# Mutating a nanobody against inositol monophosphatase

The target was inositol monophosphatase from Bartonella washoeensis.

Target sequence: MIENNKKKQYLHLVFGGELKNLNSNQFRNPDDLDVVGIFADYQSAHEAWQAKAQSSVDNALQRYYIVDLHQFLDPETGDAE

Starting nanobody, numbered sequentially along the chain: QVQLQESGGGLVQAGGSLRLSCAASERTYRIGAVGWFRQAPGREREFLAQILSRDGATYYAESVKDRTTISRDNAKNTVYLEMNNLNADDTGIYFCAALVPKGNRISGFSLYWGQGTQVTVSS

The predicted pose of the binder on its target:
């Protein structure tokens, strides 16, 4: 018996893009979004986010985000256990 | 909508290897990343590996990273998963998924799933 009874993933999506303006929750051009990836642990997600955030410091509208992806694993809601 | 088709599943001997394929439809959407997941009976769907469209960077779940490789053939719009040294715990349905922008809002992403391919590891 392999010890797998406490294996649990917390998926994180890292992505970014240029906002329409500094207070917008909408991207200027969704076809230009930078999908950085899905990460199974926060440390990996944070490292990827940090690299992208550093490369874009000169553009205040270019923003990167880490979001919890786990709730998208269910076809309908993404939050079913 | 992105349509994905997995292939390459089947019966595999313990200690053997698998090579799965995930073919995407023609580029009607900008795919940001393709990931592989699996689901054993009675368990939650588990992330295994991903490959980014922009630069081909790869990331693997810790539990499988020592025996798993994800790769891509851009000419065929196909992503591959190779996994070695299989054991009974690797039995399950393997899914590929495409991460695609949906709309122009910050929360506007979708995962599009393939139908899955069964992998069964015999002891």
């Amino acid at each position: 018996m392999i010890e797998n009874n406490k294996k649990k993933q917390y998926l994180h999506l890292v992505f970014g893009g240029e906002l329409k303006n500094l207070n917008s929750n909408q991207f200027r051009n969704p076809d230009d979004l930078d999908v950085v990836g899905i990460f199974a642990d926060y440390q990996s997600a944070h490292e990827a986010w940090q690299a992208k955030a550093q490369s874009s410091v000169d553009n205040a509208l270019q923003r990167y985000y880490i979001v919890d992806l786990h709730q998208f694993l269910d076809p309908e809601t993404g939050d079913a256990e | 909508q992105v349509q994905l088709q997995e292939s390459g599943g089947g019966l595999v001997q313990a200690g053997g290897s698998l090579r799965l394929s995930c073919a995407a439809s023609e580029r009607t959407y900008r795919i940001g990343a393709v990931g592989w997941f699996r689901q054993a009976p009675g368990r939650e769907r588990e992330f295994l590996a991903q490959i980014l469209s922009r630069d081909g960077a790869t990331y693997y779940a810790e539990s499988v990273k020592d025996r798993t490789t994800i790769s891509r053939d851009n000419a065929k719009n196909t992503v591959y998963l190779e996994m070695n040294n299989l054991n009974a715990d690797d039995t399950g349905i393997y899914f590929c998924a495409a991460l695609v922008p949906k709309g122009n809002r910050i929360s506007g992403f979708s995962l599009y799933w393939g139908q899955g391919t069964q992998v069964t590891v015999s002891s």

All structures and effects on binding here were computed rather than measured, and may be mistaken.

1. Y59→F + F109→Y was expected to reduce affinity. In the baseline, Y59 in CDR2 rested on target F39, and F109 in CDR3 sat among target L13, F15, L33 and V35. The candidate had no reliable binding pose. A hydroxyl may be costly in that greasy patch, though the one removed at position 59 could also have mattered.

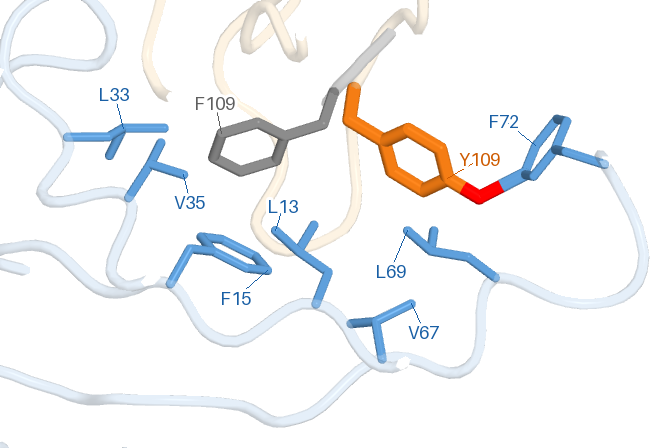
F109→Y among target L13, F15, L33 and V35, with the old side chain gray, the new one orange and the target's residues blue. Throughout, dashed lines are the polar contacts of just the one model drawn; only those that persist from model to model count as bonds in the text.

2. F109→Y + L111→N was also predicted to lower affinity, and the model could not place it with confidence. L111 in CDR3 had only brushed target I38, L69, F72 and L73. Both mutations put polar groups against nonpolar surface, and a second setback involving Y109 added to the suspicion about its hydroxyl.

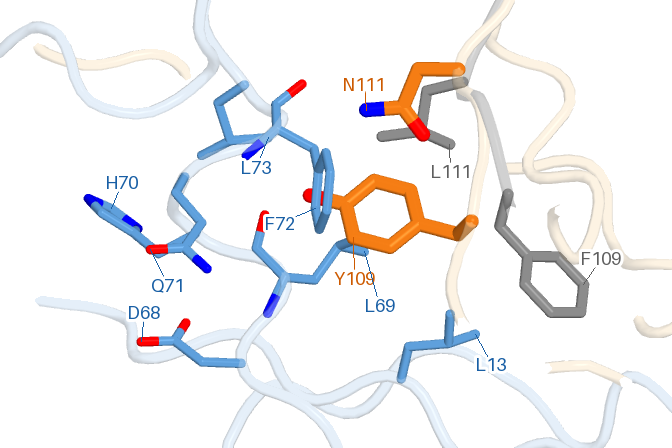
F109→Y + L111→N, overlaid on the baseline pose near target L13, L69, F72 and L73.

3. For L52→Y + I106→V, affinity was expected to fall. L52 in CDR2 had leaned on target V36. I106 in CDR3 had nestled against target F15, L19, N25, F27 and Y65, with a backbone hydrogen bond to N25. No dependable pose emerged, perhaps because valine underfilled that pocket or tyrosine fitted poorly at position 52.

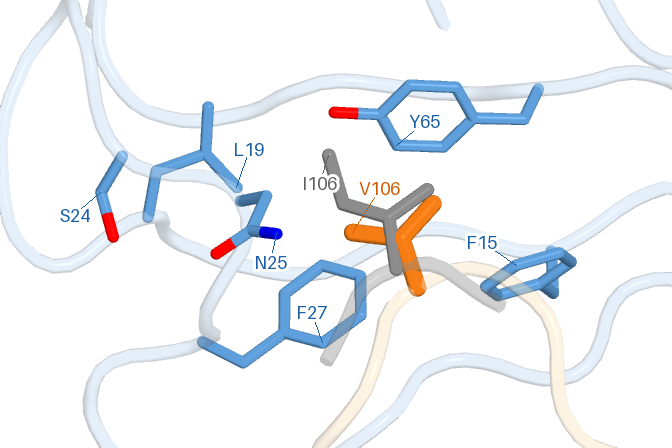
I106→V beside target F15, L19, N25, F27 and Y65.

4. A33→G + Y59→M left predicted affinity about the same. The faint contact between A33 in CDR1 and target V35 disappeared, and M59 merely grazed target I38 where tyrosine had packed on F39. The binder's L52 moved from target V36 to V35, and I106 lost target F15. The aromatic ring at position 59 appeared dispensable.

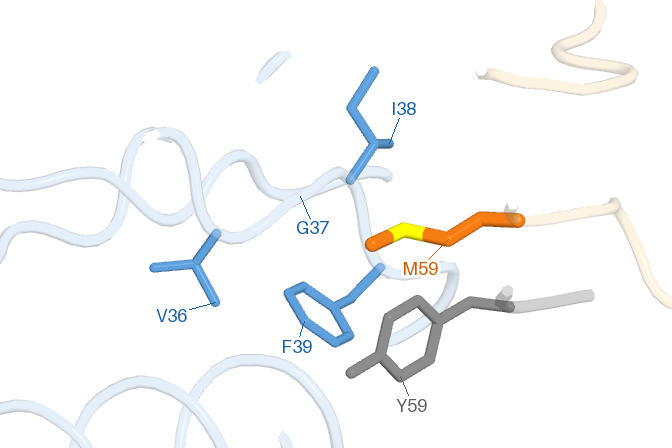
Y59→M near target V36, G37, I38 and F39.

5. A drop in affinity was expected from R54→F + Y59→P, whose pose was uncertain. R54 in CDR2 had been just within reach of target D34, so phenylalanine removed a positive charge near an acid. Proline, which restricts the backbone and cannot donate a backbone hydrogen bond, may also have distorted the strand at position 59.

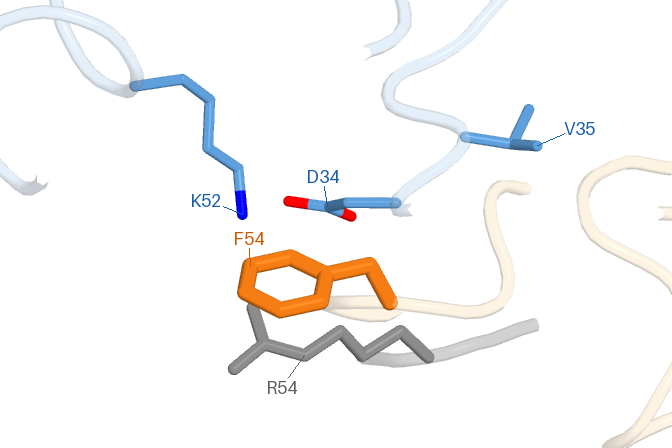
R54→F, overlaid on the baseline pose near target D34, V35 and K52.

6. R30→K + Q50→L was predicted to reduce affinity. R30 in CDR1 had touched target D31 and hydrogen-bonded to its backbone. Q50 in CDR2 had lain against target G37 and I38, bonding to the I38 backbone. The candidate found no convincing pose. Leucine cannot make glutamine's hydrogen bond, a plausible cause, although neither mutation was tested alone.

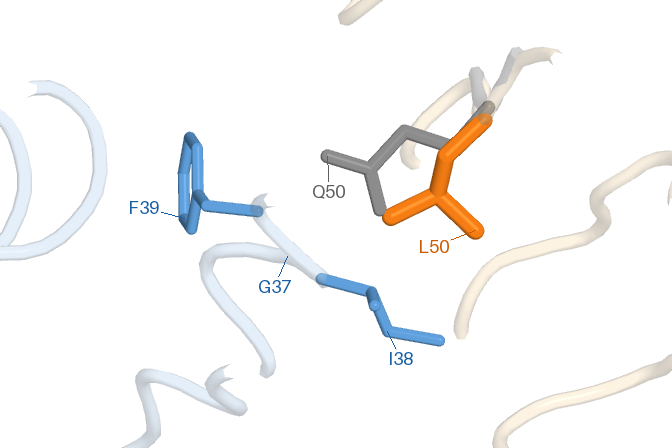
Q50→L, overlaid on the baseline pose beside target G37, I38 and F39.

7. Little change in affinity was expected with Y59→I + N104→M. Isoleucine covered target F39 as tyrosine had. In CDR3, M104 lost asparagine's contact with target Q26 but kept the packing on P30 and the backbone-to-backbone hydrogen bond with F27. Such a bond needs no particular side chain, which may explain the tolerance. The baseline stayed unchanged.

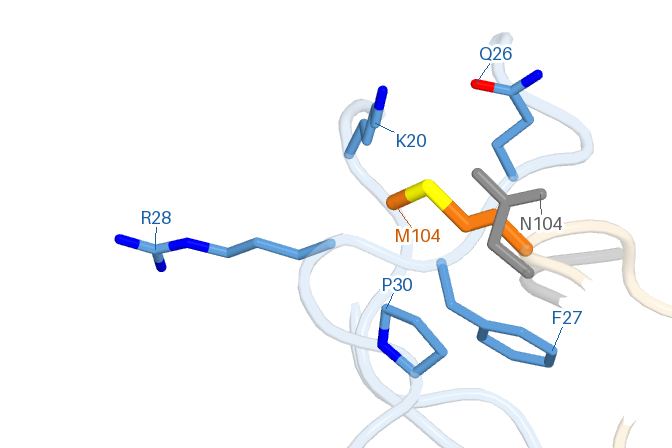
N104→M beside target Q26, F27 and P30.

8. L99→E + N104→W was expected to lower affinity, and it yielded no trustworthy pose. L99 in CDR3 had packed on target L13, where a charged glutamate would probably be hard to bury. Tryptophan may also have been too bulky for the space N104 occupied beside target Q26, F27 and P30.

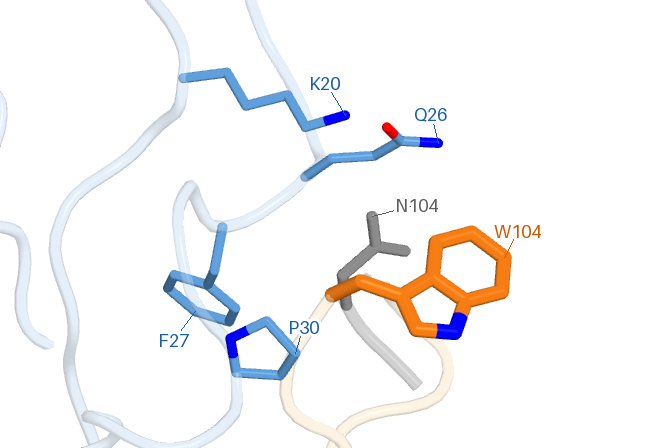
N104→W, overlaid on the baseline pose near target Q26, F27 and P30.

9. G32→Y + F109→W was expected to enhance affinity greatly. G32 in CDR1 had scarcely reached target V35, whereas tyrosine packed on L33 and V35 and hydrogen-bonded to the target backbone at P30, D31 and L33. W109 kept phenylalanine's partners, target L13, F15, L33 and V35, with a larger ring system. The added bonds and nonpolar surface presumably outweighed two losses: L52's packing on target V36 and N104's backbone bond with target F27. This candidate became the baseline.

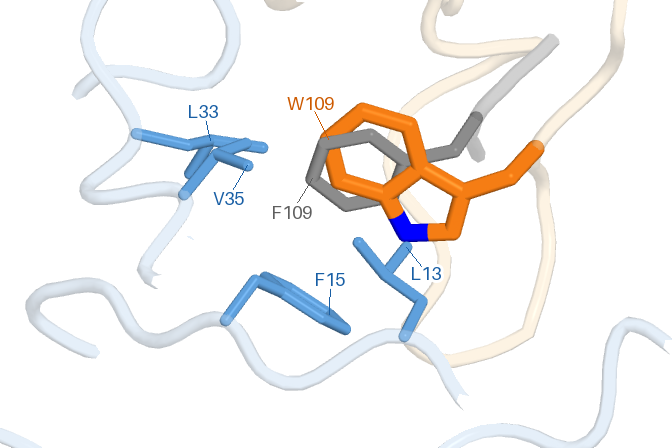
F109→W among target L13, F15, L33 and V35.

10. With L52→V + L99→K, predicted affinity fell sharply, and the pose could not be pinned down. L52 now only skimmed target V35, V36 and G37, but L99 packed on target L13, V35 and I38. As with glutamate earlier, a charge in that hydrophobic cluster was the likelier problem.

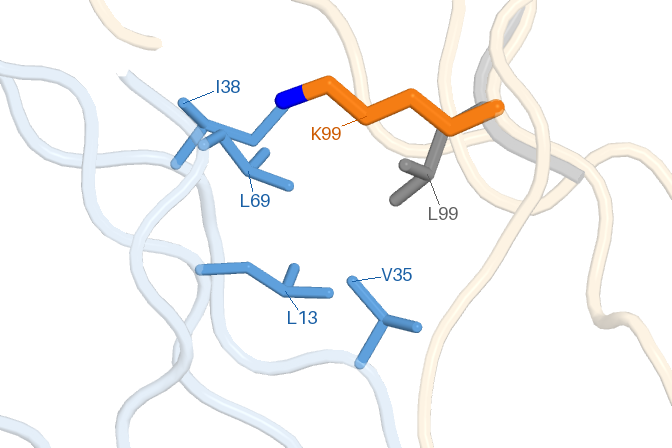
L99→K, overlaid on the baseline pose near target L13, V35, I38 and L69.

11. R54→K + S107→G was expected to enhance affinity. The contacts did not explain why. R54's salt bridge with target D34 dwindled to a light touch from lysine, and position 107 in CDR3 only grazed target V67 before and after. Glycine might have eased the loop's conformation. Both mutations were carried into the new baseline.

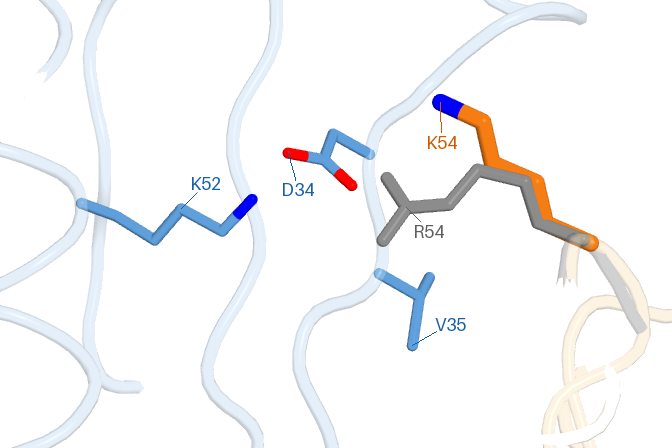
R54→K near target D34, V35 and K52.

12. A large loss of affinity was predicted for Y32→F + L99→F, which lacked a credible pose. Y32 had packed on target L33 and V35 and bonded to the target backbone from P30 through L33, and phenylalanine has no hydroxyl for such bonds. A rigid ring at position 99 may also have crowded target L13, V35 and L69, where leucine had fitted.

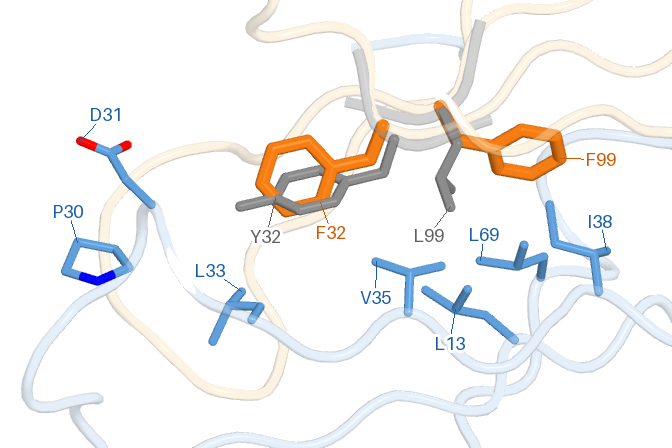
Y32→F + L99→F near target L13, P30, D31, L33, V35 and L69.

13. Y29→L + W109→F was expected to reduce affinity substantially. Position 29 in CDR1 had no lasting target contact with either side chain, and F109 touched the same target residues as tryptophan. Yet the pose shifted, L99 lost target V35, and N104 lost its packing and hydrogen bond with target F27. The smaller ring may have anchored CDR3 less well, or Y29 may have supported the binder's own structure.

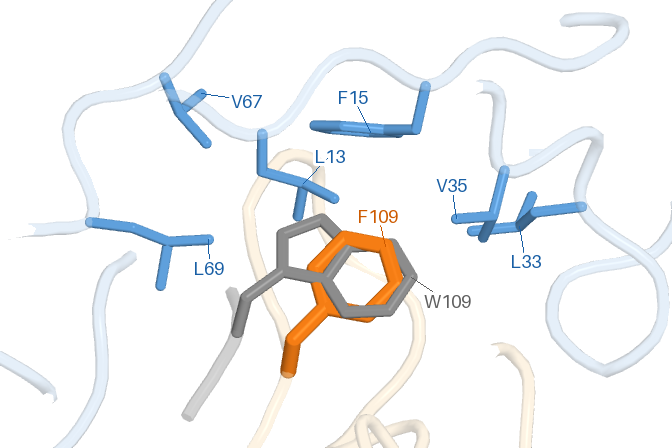
W109→F among target L13, F15, L33 and V35.

14. Y29→D + N104→G brought a steep fall in expected affinity. D29 made no steady contact either. Glycine gave up N104's packing on target Q26 and F27 and its bond to the F27 backbone, staying only loosely against P30. As the pose moved, Y32 lost its bond to target P30, I106 lost target F15, and W109 traded target L33 for F72. Either mutation could have loosened its loop.

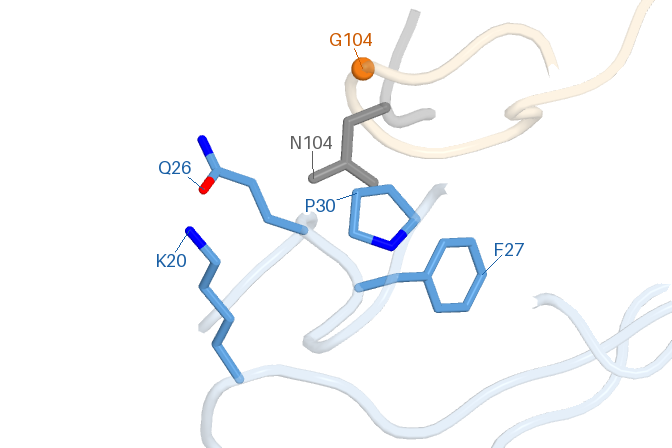
N104→G near target Q26, F27 and P30.

15. Y29→R + S110→Y was predicted to reduce affinity markedly. S110 in CDR3 had lightly touched target F72 and D79, while neither new side chain held a contact. Framework F37 lost target L73, and N104 lost target Q26. These modest changes hardly accounted for the drop. However, all three candidates replacing Y29 had fared very poorly, suggesting that it helped shape CDR1.

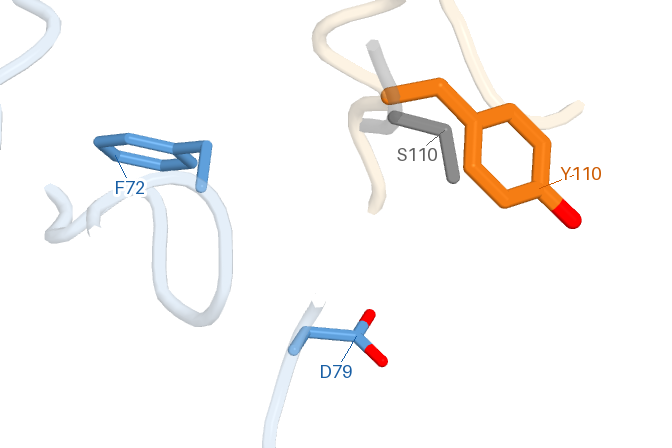
S110→Y near target F72 and D79.

16. R30→K + P101→L was expected to enhance affinity. Lysine lost arginine's bond to the backbone of target D31 and only brushed that residue. In CDR3, leucine made glancing contact with target P30 and L33, where proline had by then no steady contact. L52 gained target V35 as L99 lost it, and Y32 lost its bonds to target D31 and L33. These contacts offered no clear explanation, but the result made Q50→L the stronger suspect in candidate 6. Both mutations were kept.

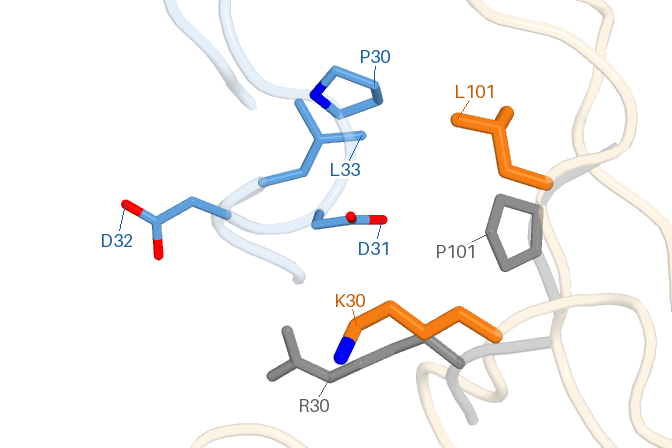
R30→K + P101→L near target P30, D31, D32 and L33.

The best design was candidate 16, carrying R30→K + G32→Y + R54→K + P101→L + S107→G + F109→W. Its predicted affinity was far higher than the starting nanobody's, although its interface was modelled with only moderate confidence.

Final nanobody: QVQLQESGGGLVQAGGSLRLSCAASERTYKIYAVGWFRQAPGREREFLAQILSKDGATYYAESVKDRTTISRDNAKNTVYLEMNNLNADDTGIYFCAALVLKGNRIGGWSLYWGQGTQVTVSS

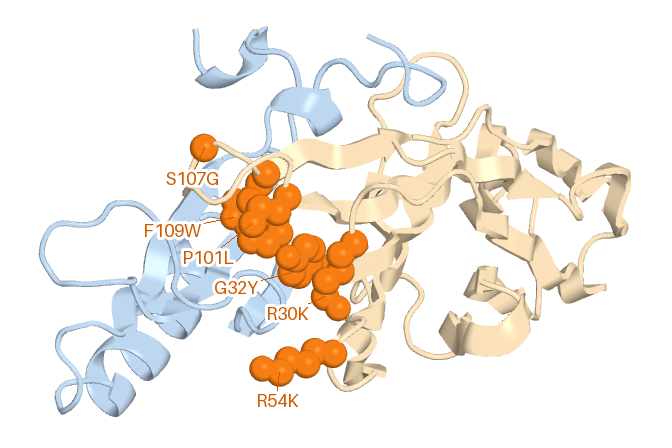
The final complex, with the target pale blue, the binder pale orange and the side chains that differ from the start as orange spheres.

The predictions favored a binder that covered the target's hydrophobic face with CDR3. That meant a large aromatic, W109, on target L13, F15, L33 and V35, a leucine at 99 on target L13 and I38, and an isoleucine at 106 on target F15, F27 and Y65. Around this core, they favored polar groups able to bond to the target backbone: Y32 to P30, Q50 to I38 and N104 to F27, though methionine had been tolerated at 104. In the final model, the binder's L52 also packed on target V35, and K54 formed a salt bridge with target D32.

Because mutations came in pairs, the warnings are tentative. The predictions argued against a charge or a ring at binder position 99, tyrosine at 109, a shorter side chain at 106, and glycine or tryptophan at 104. They also disfavored removing the hydrogen-bonding groups of Y32 and Q50, or replacing L52 or Y29, even though Y29 made no steady contact with the target.